The binder, an antibody Fv, covered a patch of haloacid dehalogenase from Candidatus Saccharibacteria that took in the polar end of a helix, the neighbouring strands and loops, and the target's N-terminus. All structures and outcomes below came from prediction rather than measurement, and real binding may differ.

Target sequence: MRRLRIAVDVDDVLAENAAGVVAFSNQRWGTNLTVDDYDEHWAKMWQVDNAEVERRTAEIVSASLSAGYGHIGGALEVLEHLAQHHHLMIATSRCLQVKGDTIAWIDEHFPGIFASTAVYFSGIWDELTNDSHRATKAELMTQINADVLIDDQLKHCQAVAAHGRNALLFGDYAWNQAATLPAGVVRCTNWYEVEVAIERLASDEPA

Starting design: VH: QVQLVQSGAEVKKPGASVKVSCKASGYTFTDYDIHWVRQAPGQGLEWMGYIITRTGKAKYNEKFRGKATMTSDTSASTAYMELSSLRSDDTAVYYCARFEIPKLGFAYWGQGTTVTVSS VL: DIVMTQSPSTLSASVGDRVTITCKASQDIFDDVAWYQQKPGKAPKLLISDATSLQSGVPSRFSGSGSGTEFTLTISSLQPDDFATYFCQQYNSYPSTFGQGTKLEIK

Predicted complex (target, then binder):
Amino acid sequence: MRRLRIAVDVDDVLAENAAGVVAFSNQRWGTNLTVDDYDEHWAKMWQVDNAEVERRTAEIVSASLSAGYGHIGGALEVLEHLAQHHHLMIATSRCLQVKGDTIAWIDEHFPGIFASTAVYFSGIWDELTNDSHRATKAELMTQINADVLIDDQLKHCQAVAAHGRNALLFGDYAWNQAATLPAGVVRCTNWYEVEVAIERLASDEPA
Amino acid sequence: QVQLVQSGAEVKKPGASVKVSCKASGYTFTDYDIHWVRQAPGQGLEWMGYIITRTGKAKYNEKFRGKATMTSDTSASTAYMELSSLRSDDTAVYYCARFEIPKLGFAYWGQGTTVTVSS
Amino acid sequence: DIVMTQSPSTLSASVGDRVTITCKASQDIFDDVAWYQQKPGKAPKLLISDATSLQSGVPSRFSGSGSGTEFTLTISSLQPDDFATYFCQQYNSYPSTFGQGTKLEIK
Repeated sequence: MRRLRIAVDVDDVLAENAAGVVAFSNQRWGTNLTVDDYDEHWAKMWQVDNAEVERRTAEIVSASLSAGYGHIGGALEVLEHLAQHHHLMIATSRCLQVKGDTIAWIDEHFPGIFASTAVYFSGIWDELTNDSHRATKAELMTQINADVLIDDQLKHCQAVAAHGRNALLFGDYAWNQAATLPAGVVRCTNWYEVEVAIERLASDEPA
Repeated sequence: QVQLVQSGAEVKKPGASVKVSCKASGYTFTDYDIHWVRQAPGQGLEWMGYIITRTGKAKYNEKFRGKATMTSDTSASTAYMELSSLRSDDTAVYYCARFEIPKLGFAYWGQGTTVTVSS
Repeated sequence: DIVMTQSPSTLSASVGDRVTITCKASQDIFDDVAWYQQKPGKAPKLLISDATSLQSGVPSRFSGSGSGTEFTLTISSLQPDDFATYFCQQYNSYPSTFGQGTKLEIK
């Protein structure tokens, strides 16, 4: 069994992001959304123009909504074990505007699990800054030398697998349904299935 | 405040068995695996394996498979290692040890248990 | 199994000297190396983890370097308390393995 370098997404892998966004939207703007209606392309979820998306996004950021998210069940228990056998790091597409809130949230809910220097922001939504990699998740995996991505977004998992690495597609969400998964992508509907999948990867010598 | 306290020295005859204990305190026992490391007189350190305290499953260095049996008692916050069919070359100091996450490496060690096998 | 080869096996030095101890891994282990100090009759003490990360409470005269297959422990100005045996350990793959040790003696 070898020690892996595991990149972990935040939203809907560690943090109840979709639930938080939907609840805030219903309360603030009178929408009637459920978690199943969530879409990372917020213009599509709300069916509004880009100017309205910008206004609503600014309100969500101003409210520090992400600082108040709940955490996904089983994550802390499993990650406390995985951290003893593997290198853990965060790979997130969150914008740099919420970096401080994100790091504080991780320290609150996952104390001692992730080193502060192991929190990586892809920067795909941001202009060039010193604090971001401005990379896709697949490109970021190479830059941080990660072996495995755990992410709820099928597009990121597919891209990582296409670059010859492994991906665990987290959750059984409306937005990540697929009839088939490509080689190198395995669905894990909860953190206990993640633990089993990581044990298999660490014990098998993949090409 | 984290402490690992091991049972006392043992003197055994060849063919006997011995069970070494490692009592943990200052943290939640089931949050961390317990590793076992031996050191023969005047020799280096050998990793023997670990017990997953959360599940009770053990993983062994193949060299010690069949020689060592690792168990735990979560109600007592104690890990155990039993050595069977003792031989004179099992004479060593046996340590329990624990990682500190997120930094890796054995940050916490028991004081060691000397097992002497002599006829 | 990954073999960790330490050199030298014995090192004689004086207080104030700069000393280096090396470990070579039989394969790429990234930075998955720890360094330990052990005094007679005592458990090992962790000095360095992840090749370079100094453990809390360890004097700053200790430092670690290297990656891949070659790693170095350096003591910048040897103190009387530093005469001990030193071990490297890899934890990249199970079974975890230790170097054979370097005994640091007073000259």

Binder residues are marked HC (heavy chain) or LC (light chain), numbered sequentially along each chain.

The first variant combined HC D33N in CDR-H1 with LC F30M in CDR-L1 and was a far poorer predicted binder than the start. HC D33 had hydrogen-bonded to target H85 and made a backbone hydrogen bond with target Q84, while LC F30 had rested against target R5. The variant could not be placed reliably on the target, so its contacts were unknown, and neither change could be blamed alone. The start remained the running best.

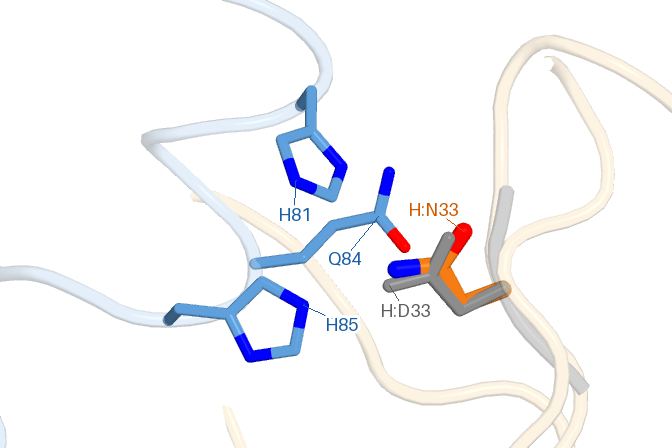
HC D33N laid onto the earlier pose beside target H81, Q84 and H85, with the old side chain gray, the new one orange and target residues blue. Dashes in these pictures mark polar contacts in a single prediction; the description keeps to bonds found in a majority of the models.

HC F99I, in CDR-H3, was predicted to strengthen binding. Both the aromatic ring and the smaller, branched isoleucine packed against target Q84. Nearby, HC R54 replaced HC I52 against target H81, hydrogen-bonding to it and giving up a salt bridge with target E77, and HC D31 no longer sat near the like charge of target E80. The smaller side chain may have let the heavy-chain loops settle differently on the helix. The change was carried forward.

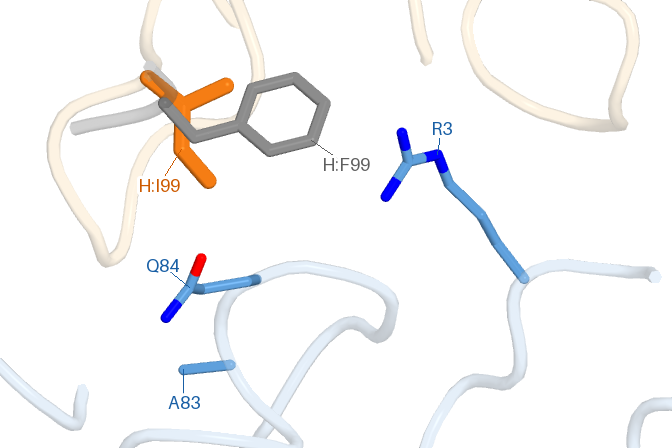
HC F99I with target R3, A83 and Q84.

Adding HC L104I in CDR-H3 and LC Y91S in CDR-L3 had a large positive predicted effect. HC L104 had touched target R3, Q84 and H87, whereas isoleucine packed only against R3. LC S91 kept the backbone hydrogen bond with that arginine and replaced the tyrosine's packing with a further hydrogen bond. LC Y94 gained packing against target H85, and LC D31 lost a salt bridge with target R5. Less crowding around target R3 may have helped, though the two contributions could not be separated. Both changes entered the running best.

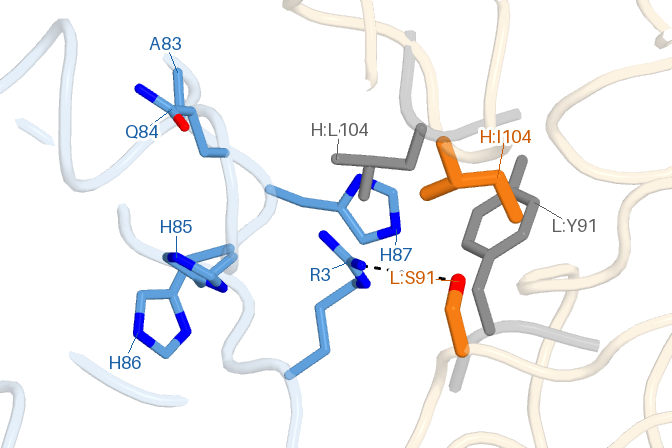
HC L104I and LC Y91S with target R3, Q84, H85 and H87.

LC F30V left predicted binding about the same. In the running best the phenylalanine only grazed target N145, and valine did likewise, suggesting that the ring contributed little at this edge of the site. The change was not kept.

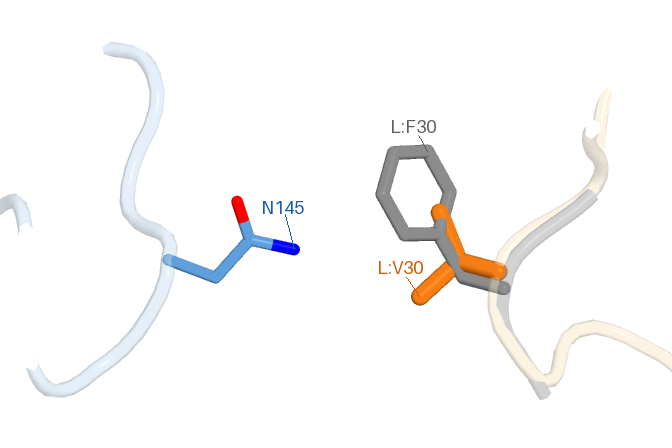
LC F30V with target N145.

With HC D33L, the design was far inferior by the score and had no dependable pose. Leucine's nonpolar side chain could not reproduce the hydrogen bond from aspartate to target H85. Together with the earlier asparagine-containing variant, this suggested that the carboxylate helped anchor the binder at the end of the helix.

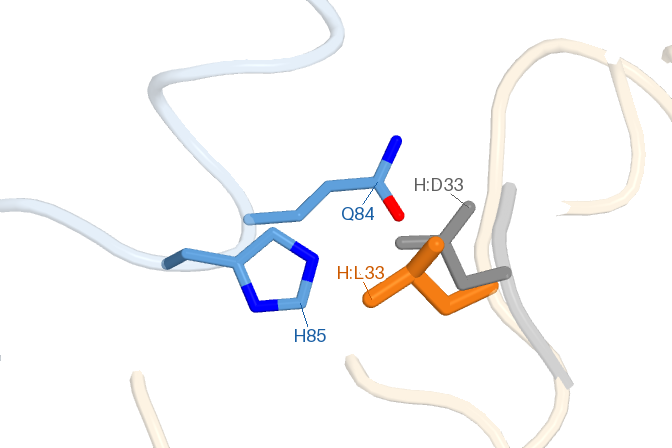
HC D33L laid onto the earlier pose beside target Q84 and H85.

HC P102D, in CDR-H3, was predicted to weaken binding greatly. Proline had brushed target G112, I113 and A115, and aspartate made similarly faint contacts, extending to target A83. The adjacent HC I101 lost its packing against target Q84 and gained it against E80. Losing proline's rigidity may have altered the loop, and the new charge had no evident partner on this mostly nonpolar surface.

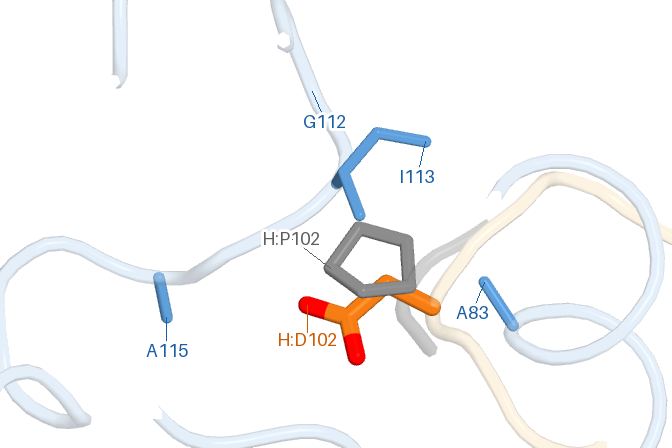
HC P102D with target A83, G112, I113 and A115.

Pairing HC Y50W in CDR-H2 with HC I104F gave a poorer predicted binder. Tryptophan retained the tyrosine's contact with target H85 and added M1, while phenylalanine reached beyond target R3 to Q84, H85, H86 and H87. However, LC Y94 lost both its hydrogen bond and its packing with target H85. One or both larger rings may have crowded it out.

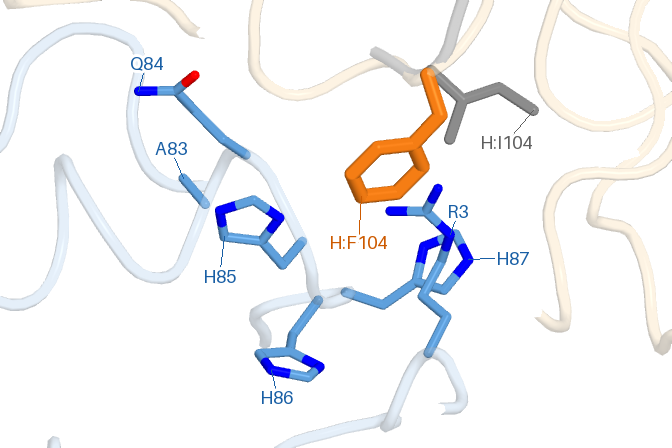
HC I104F with target R3, Q84, H85, H86 and H87.

The predicted effect of HC I101V with LC D32T was strongly negative. Valine still lay against target A83 and Q84, but threonine in CDR-L1 lost the aspartate's hydrogen bond to target H87 and only skimmed R3. HC I104 also lost its packing against target R3. The missing hydrogen bond was a plausible cause, although the shorter side chain at HC 101 could also have mattered.

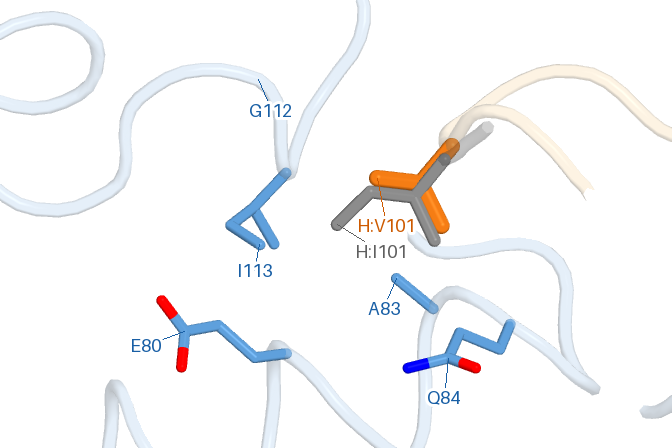
HC I101V with target E80, A83, Q84, G112 and I113.

HC P102I was inferior to the running best by the score. Isoleucine packed against target I113, which proline had hardly reached, but HC I101 came off target Q84 and HC R54 moved its packing from target H81 to E77. The added hydrophobic contact apparently did not repay the disturbance along the helix.

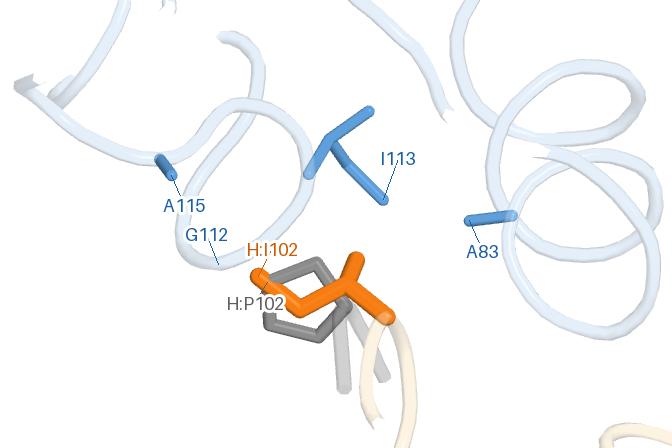
HC P102I with target A83, G112, I113 and A115.

HC P102F made a much poorer predicted binder. Its ring lay across target G112, I113, F114 and A115, well beyond proline's light touch, and HC R54 again lost its packing against target H81. Since charged, aliphatic and aromatic replacements all fared worse, proline's value probably lay in shaping CDR-H3.

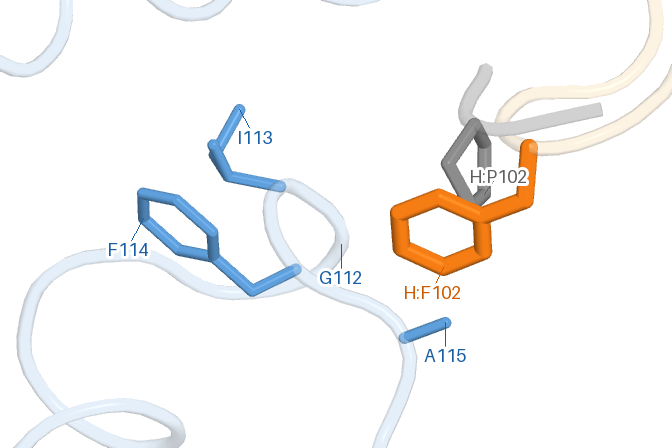
HC P102F with target G112, I113, F114 and A115.

HC Y32M, in CDR-H1, had an essentially neutral predicted effect. Methionine leaned on target Q84 as tyrosine had, so an aromatic ring seemed unnecessary there. HC R54 gained a salt bridge with target E77, but this had also appeared in several poorer variants and was little guide to the outcome. The tyrosine stayed.

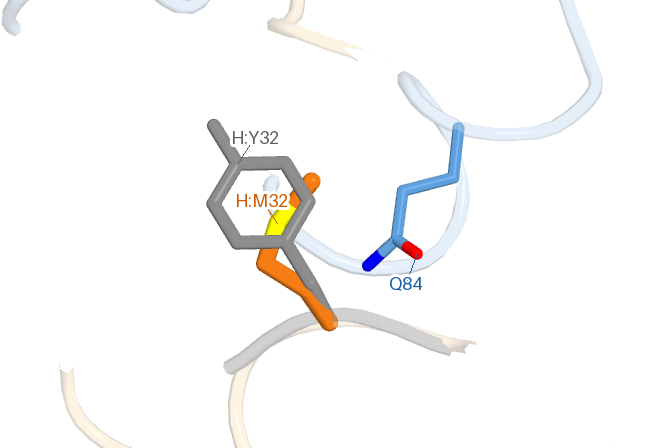
HC Y32M with target Q84.

Together, HC I104D and LC D32Q were predicted to weaken binding sharply. HC D104 traded isoleucine's packing against target R3 for a salt bridge with it and a hydrogen bond to target H87. LC Q32 preserved the hydrogen bond to that histidine and also packed against it. These favorable-looking contacts did not explain the result. One possibility was that stripping water from the new carboxylate cost more than its pairing returned.

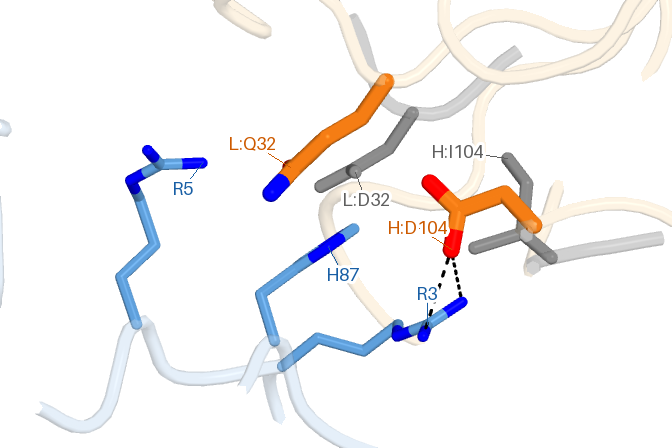
LC D32Q and HC I104D with target R3, R5 and H87.

For HC I101L, the predicted effect was negative. Leucine met target A83 and Q84 as isoleucine had, but packing was lost between HC Y32 and target Q84, HC R54 and target H81, and HC I104 and target R3. Moving the side chain's branch point seemed to loosen the surrounding fit.

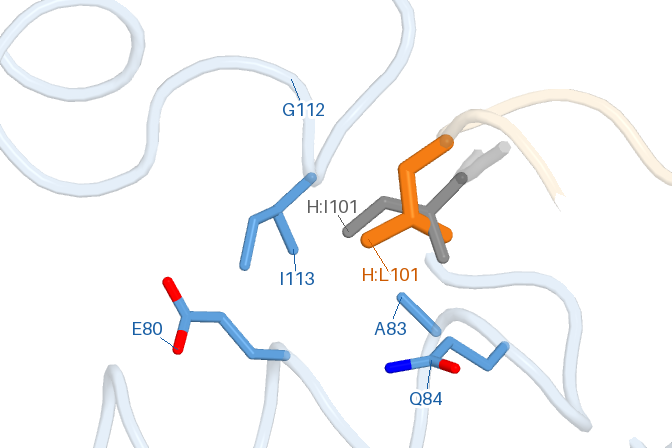
HC I101L with target E80, A83, Q84, G112 and I113.

LC F30R gave a better predicted binder. Where phenylalanine had scarcely reached target N145, arginine formed a salt bridge with target D147 and lay against target R5, despite their like charges. HC D33 also gained a hydrogen bond to target H81. Because valine had made no difference here, the gain probably came from arginine's reach and charge rather than from removal of the ring. This variant became the running best.

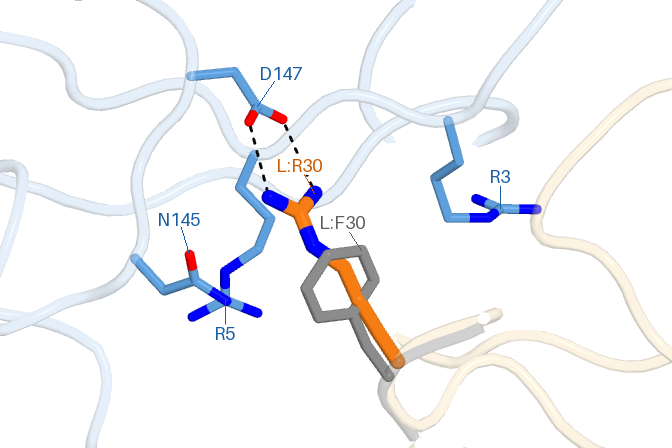
LC F30R with target R3, R5, N145 and D147.

The best design overall carried HC F99I, HC L104I, LC F30R and LC Y91S, and was a far better predicted binder than the start.

Final design: VH: QVQLVQSGAEVKKPGASVKVSCKASGYTFTDYDIHWVRQAPGQGLEWMGYIITRTGKAKYNEKFRGKATMTSDTSASTAYMELSSLRSDDTAVYYCARIEIPKIGFAYWGQGTTVTVSS VL: DIVMTQSPSTLSASVGDRVTITCKASQDIRDDVAWYQQKPGKAPKLLISDATSLQSGVPSRFSGSGSGTEFTLTISSLQPDDFATYFCQQSNSYPSTFGQGTKLEIK

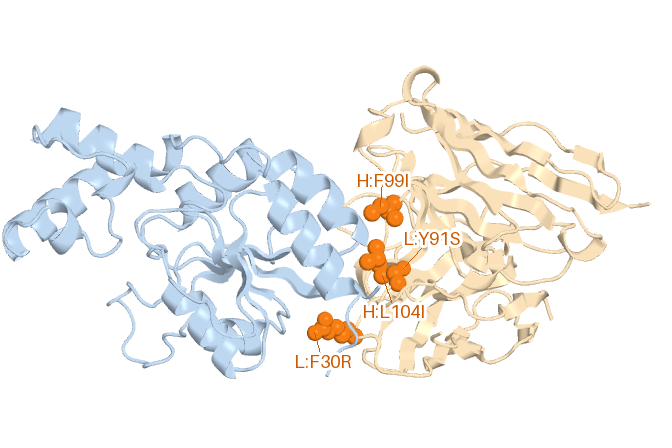
The whole final complex, with the target pale blue, the binder pale orange and side chains that differ from the start as orange spheres.

The predictions favored a binder that held both the target's helix end and its N-terminus. At the helix, they favored aspartate at HC 33, hydrogen-bonded to target H81 and H85, and isoleucines at HC 99 and 101 against target Q84, with proline at HC 102. At the N-terminus, the preferred pairing around target R3 was isoleucine at HC 104 with a small, polar serine at LC 91, alongside backbone hydrogen bonds from LC N92 and LC Y94. Aspartate at LC 32 met target H87, and a long, positive side chain at LC 30 suited target D147. The predictions disfavored replacing HC D33 or HC P102, reshaping HC I101, and the paired changes that put larger rings near target H85 or a charge at HC 104, even where these added contacts.